Student: The target is a Roadblock/LAMTOR2 domain-containing protein from Saprolegniaceae: MDIVGRCFCCATRRRTERRRRLLVATLDRVADVYPGTSYLCLLDDAGEIIAQTTGHGHAASMNPDELATVITTLRRSVALFASTLNHNETQAVHIKGENHIFSCYGLETHVLAFYSVMASVDVEAFDCSRADKRLDDVCRELQRIATTTAI

The starting minibinder is: GSETIEVPLRIEIYFGGKIISISGRFRINRDDDGEPEVESFSPAPEGKENDGNDESIEDRLIRLLENFMRFAKEFARIEFRRRRRR

The predicted pose of the binder on its target:
Amino acid sequence: MDIVGRCFCCATRRRTERRRRLLVATLDRVADVYPGTSYLCLLDDAGEIIAQTTGHGHAASMNPDELATVITTLRRSVALFASTLNHNETQAVHIKGENHIFSCYGLETHVLAFYSVMASVDVEAFDCSRADKRLDDVCRELQRIATTTAI
Amino acid sequence: GSETIEVPLRIEIYFGGKIISISGRFRINRDDDGEPEVESFSPAPEGKENDGNDESIEDRLIRLLENFMRFAKEFARIEFRRRRRR
């Protein structure tokens, strides 16, 4: 319990910062699965970015505020589309361009999103189904860190 | 000047062991350094699952296409920046 009001604020600030650093370190593990990760973020259930990192990319072309809105809108649109097909469990959405993949992963209450820049890898040949399975541990850890009050 | 590019996009949606793909090509133009604008969208012909509810599907597809346009613009911004670094 806080003995002095400033001590309570400092402890809360430290816990928040430690959580953010753990999330960023865990976000960096996506690079073990996807080549050329360019921007990575974790969104809460309100669509706010609670952790982000630039990864390996030099394509700092992103507008984070716009991206967060687009991610939230995209996932709502996909969920509505999936519900008409009697699928209520959207696990991942991959948007494949010519040289890039943008991916969103649904966690229990959070969203992992990132770009992958495939300068020397054929996007069409990249097996997202296998990548999704390899990310399970990362996604589970992100959800755990984001929702644990004991950090 | 004005620049025009075509951005191919494929959306793969994964649900419980199923994958649904939607593909197309966006034609995107930018005047000088302004914001990219979508000139046209050309859907790719693909195998399609029929759910039997055309009106409901149309509304949902419109929303999904709006998100396609946003991502096509984002990928176009990346490509326009790449061309300037040469």

Tutor: Every structure and outcome here is computed, not measured, with effects judged by comparing predicted interfaces.

Student: On the binder's first strand, I11 rests against target I95, while E12 makes backbone hydrogen bonding with target H94 and a salt bridge with K96. Is I11S+E12D a gain or a loss?

Tutor: Seemingly a large loss: the prediction no longer places the binder reliably. Serine removes hydrophobic bulk and aspartate shortens the reach toward the lysine, so either could contribute.

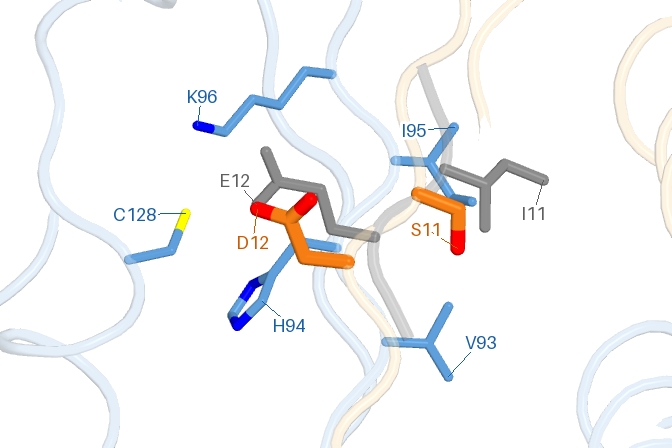
I11S+E12D near target H94, I95 and K96, with old side chains gray, new ones orange and target residues blue. The close-ups each come from a single predicted structure, whose polar contacts are dashed; some don't hold up in repeat predictions, and the text doesn't count them.

Student: In the second helix, F75 nestles among target I95, G97, H100, F102 and Y115, and I78 meets H100. Does F75L+I78M make the binder stick better?

Tutor: No, predicted binding worsens. L75 only grazes target I95, and M78 turns to target M62. Leucine probably cannot fill the space the ring occupies.

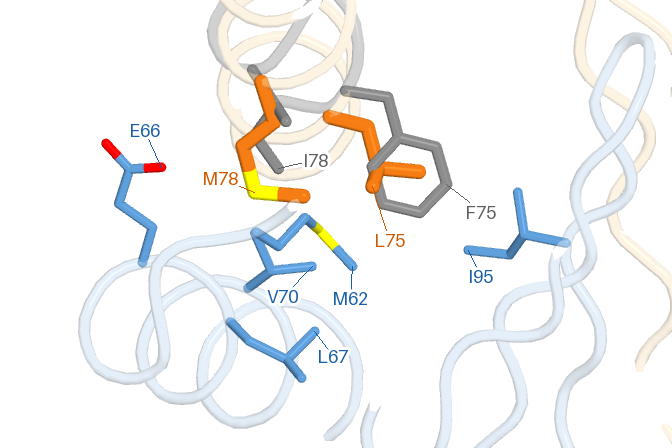
F75L+I78M near target M62, V70 and I95, with the old binder overlaid on the new pose.

Student: Strand residue I13 touches target V78, and L64 in the first helix brushes target L74, S77 and V78. Does I13P+L64V qualify as an improvement?

Tutor: It doesn't; predicted binding falls sharply, leaving no dependable pose. Proline lacks a backbone NH and may distort the strand, while valine offers less bulk.

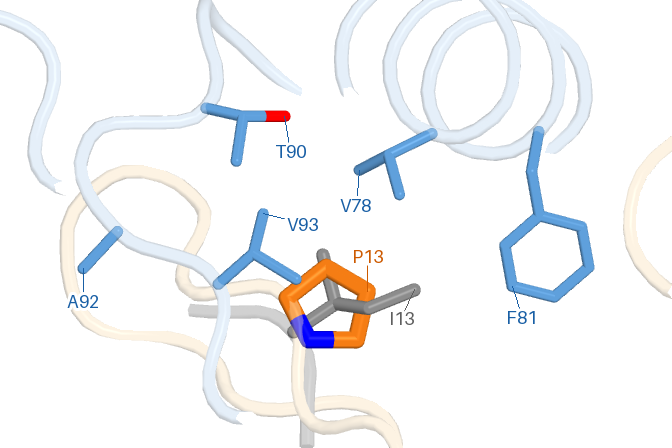
I13P near target V78, F81 and V93.

Student: R10 pairs its backbone with target K96 and lies against it, and F75 fills its pocket by target F102. Say what R10D+F75L does.

Tutor: It greatly loosens the modelled interaction, and the placement becomes uncertain. F75L is milder alongside I78M, so reversing the charge at position 10 may add damage.

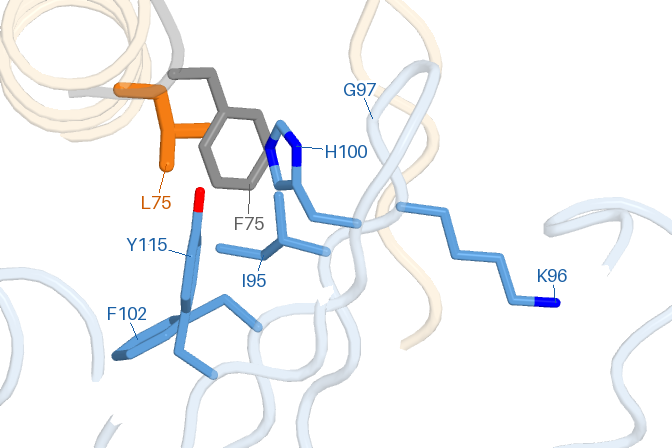
F75L near target I95, H100, F102 and Y115.

Student: R10 lies along target K96. Y14 pairs with the backbone of target Q91 and A92, contacts A92, H94, C128 and S129, and hydrogen-bonds to the S129 backbone. Does R10A+Y14F weaken or strengthen the grip?

Tutor: It weakens the predicted grip. Backbone pairing survives, but A10 stops resting on target K96, and F14 keeps its packing only with S129, without the hydrogen bond. The hydroxyl may anchor the ring.

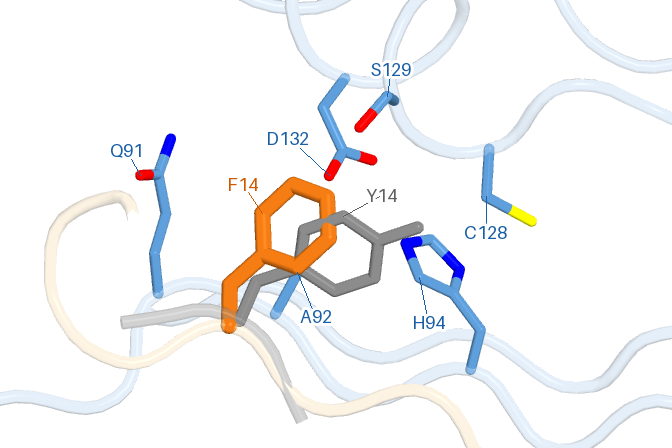
Y14F near target A92, H94, C128 and S129.

Student: E12 forms the salt bridge with target K96, and the binder's R70 touches the target's V70. Is E12R+R70E a gain or a loss?

Tutor: Seemingly a loss. The pose shifts, R12 retains only backbone pairing with target H94, and E70 has no lasting contact. Arginine cannot replace an acid as the lysine's partner, which may be part of the cost.

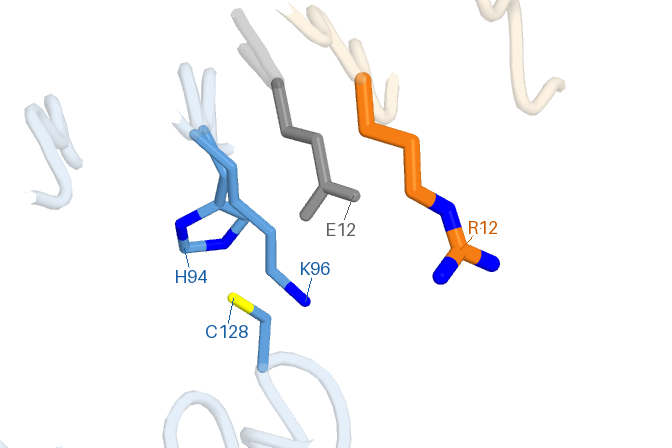
E12R near target H94, K96 and C128.

Student: L9 leans on target I95, and R10 on K96. Does L9F+R10F improve binding?

Tutor: No, predicted binding is much worse, with no trustworthy arrangement. Adjacent rings might crowd the paired strands, but there are no reliable contacts to confirm that.

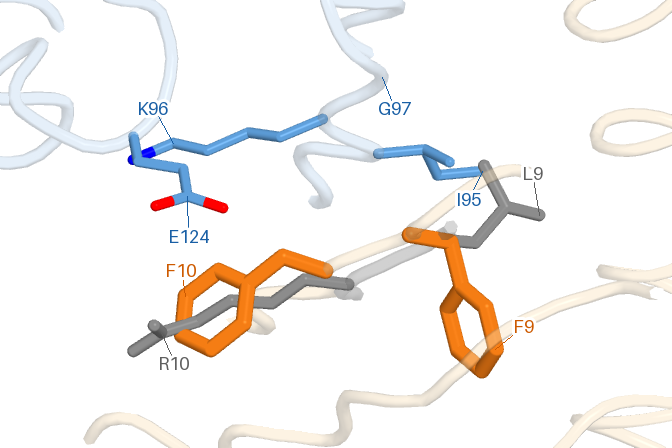
L9F+R10F near target I95, K96 and E124.

Student: L64 skims target L74, S77 and V78, while F75 sits between target I95 and Y115. Does L64F+F75I make the cut?

Tutor: It doesn't; predicted binding goes down. F64 gains contact with target S77, but I75 merely brushes Y115. Like leucine, isoleucine seems a poor substitute for that ring.

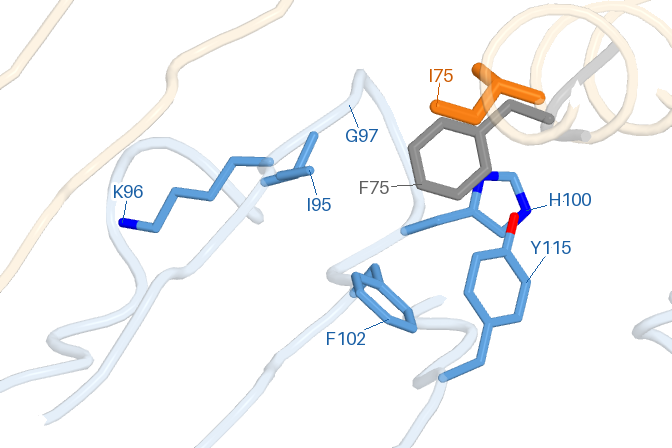
F75I near target I95, H100, F102 and Y115.

Student: I11 contacts target I95, and F71 in the first helix touches target V70, L74, I95 and F102. What does I11T+F71Y do?

Tutor: It loosens the modelled interaction. T11 only skims the target strand, and Y71 loses target L74. Both mutations bring a hydroxyl to a largely hydrophobic patch, which is probably unfavorable.

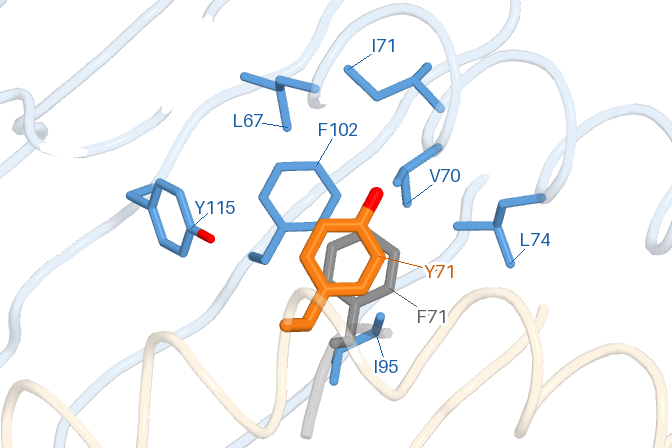
F71Y near target V70, L74, I95 and F102.

Student: I13 sits against target V78, and E79 in the second helix grazes target N99. Does I13R+E79D weaken or strengthen the grip?

Tutor: It weakens it greatly in the prediction, which finds no convincing pose. A long, charged arginine likely suits that greasy surface poorly, though the shorter acid could also matter.

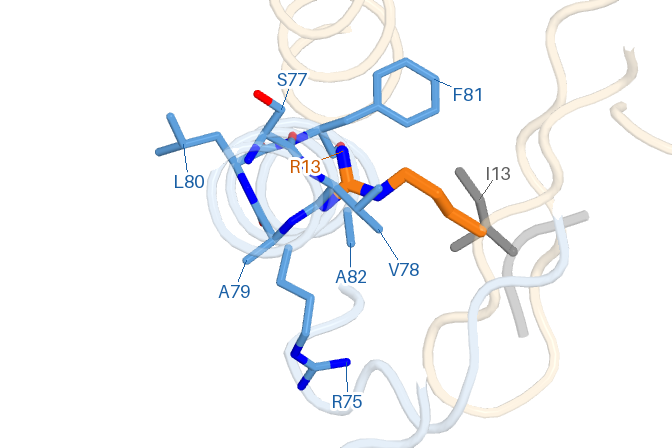
I13R near target V78, F81 and A82, with the variant overlaid on the earlier pose.

Student: E12 pairs its charge with target K96, and F15, at the strand's end, contacts target A82 and H87. Is E12V+F15N a gain or a loss?

Tutor: Seemingly a loss. V12 keeps backbone pairing but no salt bridge, and N15 moves to target E89 as the pose shifts. Losing both charge pairing and hydrophobic cover plausibly explains it.

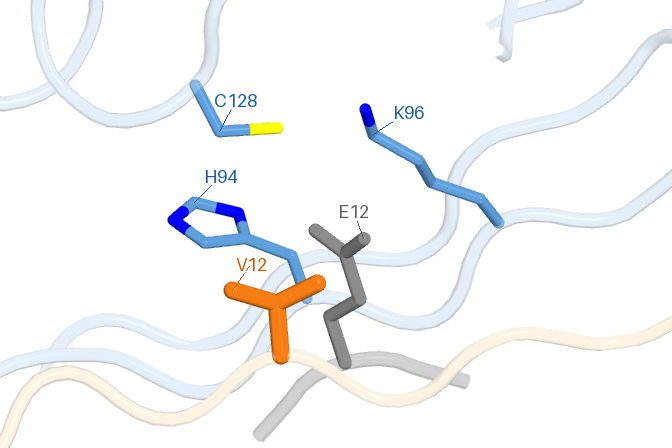
E12V near target H94, K96 and C128.

Student: On the helices, R63 lightly touches target S77 and L80, and R82 grazes target N99. Does R63D+R82N help the binder stick?

Tutor: No, it makes predicted binding worse. D63 still brushes target S77, and N82 holds no steady contact. Binder I78 also loses target H100, hinting at a helix adjustment, but the mutated residues' own contacts explain little.

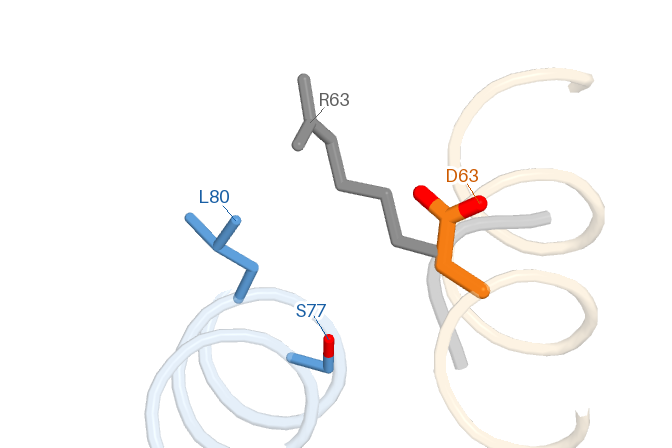
R63D near target S77 and L80.

Student: L9 rests on target I95, and F15 on A82 and H87. Does L9T+F15L qualify?

Tutor: It qualifies; predicted binding goes up, and this candidate becomes the parent sequence. T9 only skims target I95, K96 and G97, while L15 keeps A82 and H87 and adds T90. Leucine may fit this corner better, although neither mutation is tested alone.

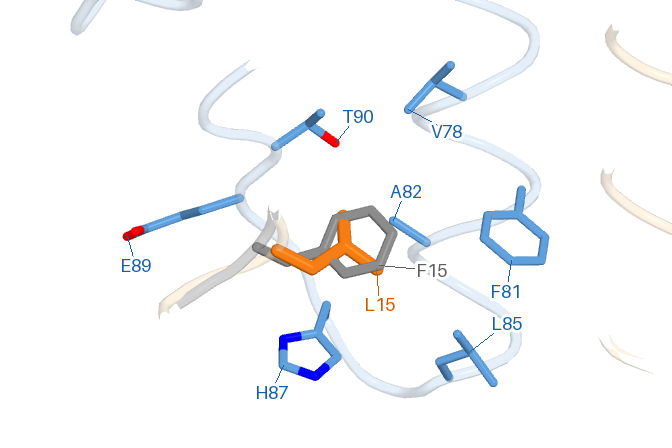
F15L near target A82, H87 and T90.

Student: Now L15 touches target A82, H87 and T90, and E79 hydrogen-bonds to the target's loop at E98, N99 and H100. Say what L15R+E79H does.

Tutor: It loosens the predicted interaction severely, leaving the placement unresolved. Arginine puts charge where leucine fits, and histidine probably cannot reproduce the carboxylate's hydrogen bonds.

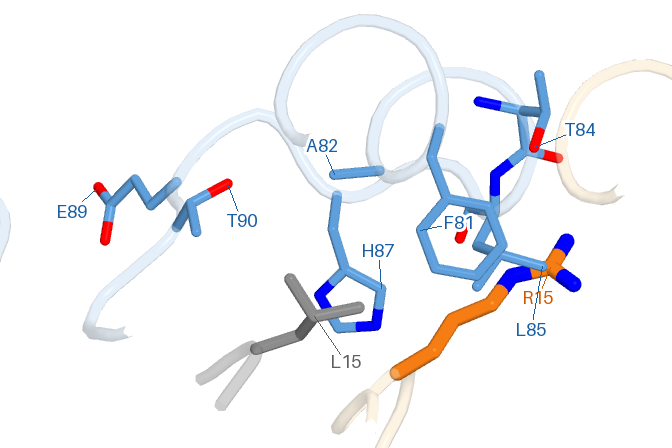
L15R near target A82, H87 and T90, with the variant overlaid on the earlier pose.

Student: P8 lies against target E98. In this parent, R10 pairs with the K96 backbone and forms a salt bridge with target E124. Does P8R+R10Y weaken or strengthen the grip?

Tutor: It weakens the modelled grip substantially. R8 only brushes target K96, G97 and E98, while Y10 keeps backbone pairing and touches K96 and E124 without a salt bridge. Losing that charge pair, or proline's rigidity, may be responsible.

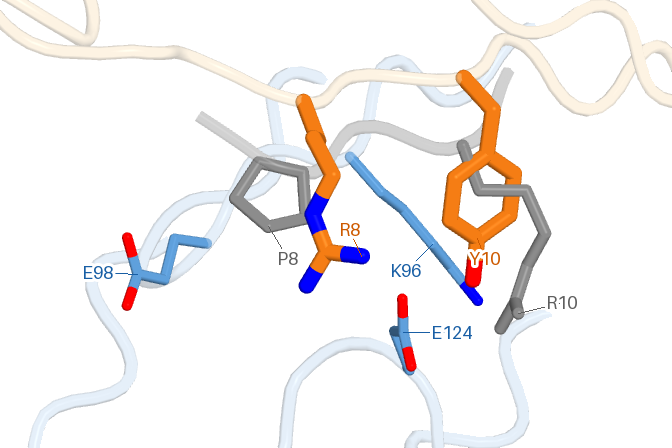
P8R+R10Y near target K96, E98 and E124.

Student: L64 now contacts target S77 and V78, while R82 has no lasting target contact. Is L64I+R82A a gain or a loss?

Tutor: Seemingly a large gain, and both mutations join the parent sequence. I64 keeps those contacts and adds target F81, while A82 settles against target N99. Isoleucine's shape may suit the target helix, and alanine may let the binder approach the loop closely. The credit cannot be divided between them.

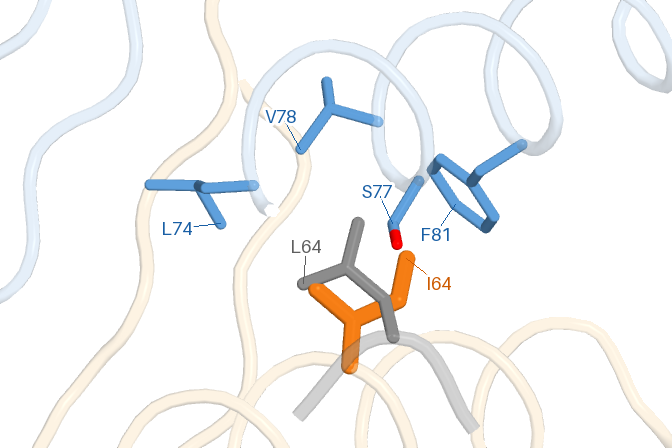
L64I near target L74, S77, V78 and F81.

Student: I11 now touches target V93 and I95, and R83 forms a salt bridge with target E98. Does I11V+R83K improve binding?

Tutor: No, predicted binding worsens. K83 preserves the salt bridge, but V11 loses target V93. As with serine and threonine, a smaller side chain at position 11 may leave the site underfilled.

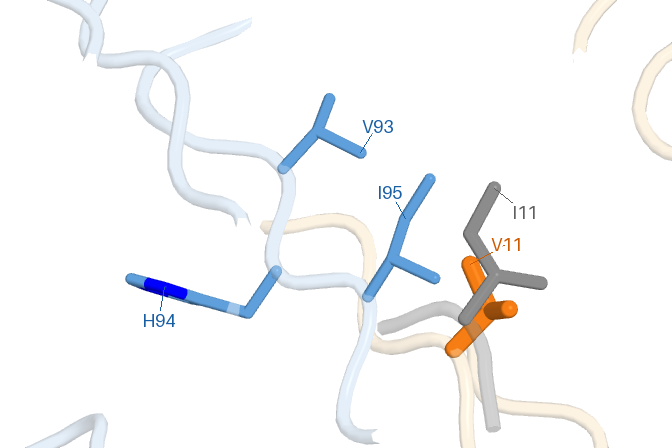
I11V near target V93, H94 and I95.

Student: In the first helix, R60 and L61 both lean on target F81, and R60 hydrogen-bonds to target T84. Does R60E+L61A qualify?

Tutor: It doesn't; predicted binding is about flat, so the parent sequence stays. E60 still contacts target F81 but lacks the hydrogen bond, and A61 only grazes F81. This edge appears tolerant, perhaps because other binder residues also cover that ring.

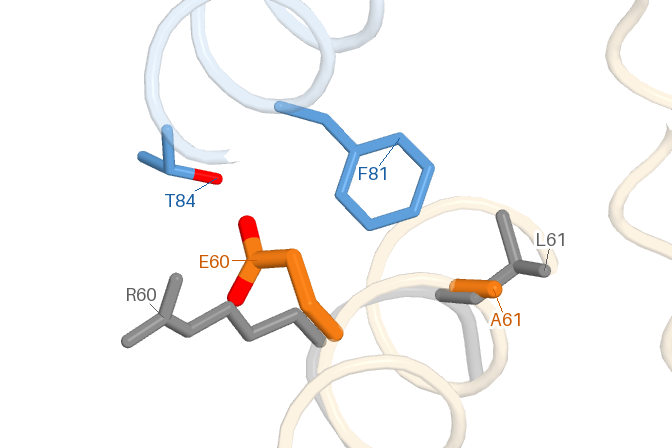
R60E+L61A near target F81 and T84.

Student: P8 touches target E98, and I13 contacts target V78 and F81. What does P8H+I13W do?

Tutor: It greatly loosens the predicted interaction, and no reliable pose emerges. Tryptophan may be too bulky for that space, and replacing proline may also unsettle the strand.

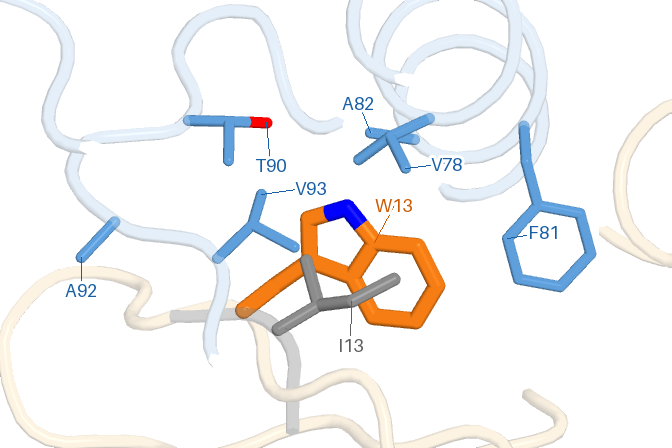
I13W near target V78, F81 and V93.

Student: Which design is best overall?

Tutor: The one carrying L9T+F15L+L64I+R82A, with a confidently modelled interface and far better predicted binding than the start: GSETIEVPTRIEIYLGGKIISISGRFRINRDDDGEPEVESFSPAPEGKENDGNDESIEDRLIRILENFMRFAKEFARIEFRARRRR

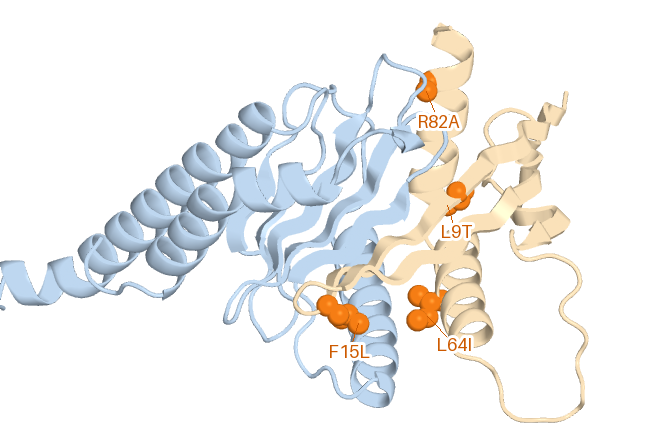
The whole final complex, with the target pale blue, the binder pale orange and side chains that differ from the start as orange spheres.

Student: What does this target want from a binder?

Tutor: The predictions favor a binder strand whose residues 10, 12 and 14 pair their backbone with the target strand from Q91 to K96. Along it, they favor isoleucine at 11 against target V93 and I95, isoleucine at 13 against V78 and F81, and leucine at 15 by A82, H87 and T90. Glutamate at 12 complements target K96, and tyrosine at 14 hydrogen-bonds to S129. Candidates replacing P8 or R10 all fare worse.

On the helices, they favor isoleucine at 64 against target S77, V78 and F81, and phenylalanine at 75 among I95, H100, F102 and Y115. Glutamate at 79 hydrogen-bonds to the target loop from E98 to H100, with a small alanine at 82 beside it. Positions 60 and 61 look more forgiving.

They disfavor smaller or polar residues at 11, proline, arginine or tryptophan at 13, asparagine or arginine at 15, losing the glutamate at 12, and aliphatic replacements at 75. Because every candidate combines mutations, each single-position preference remains an inference.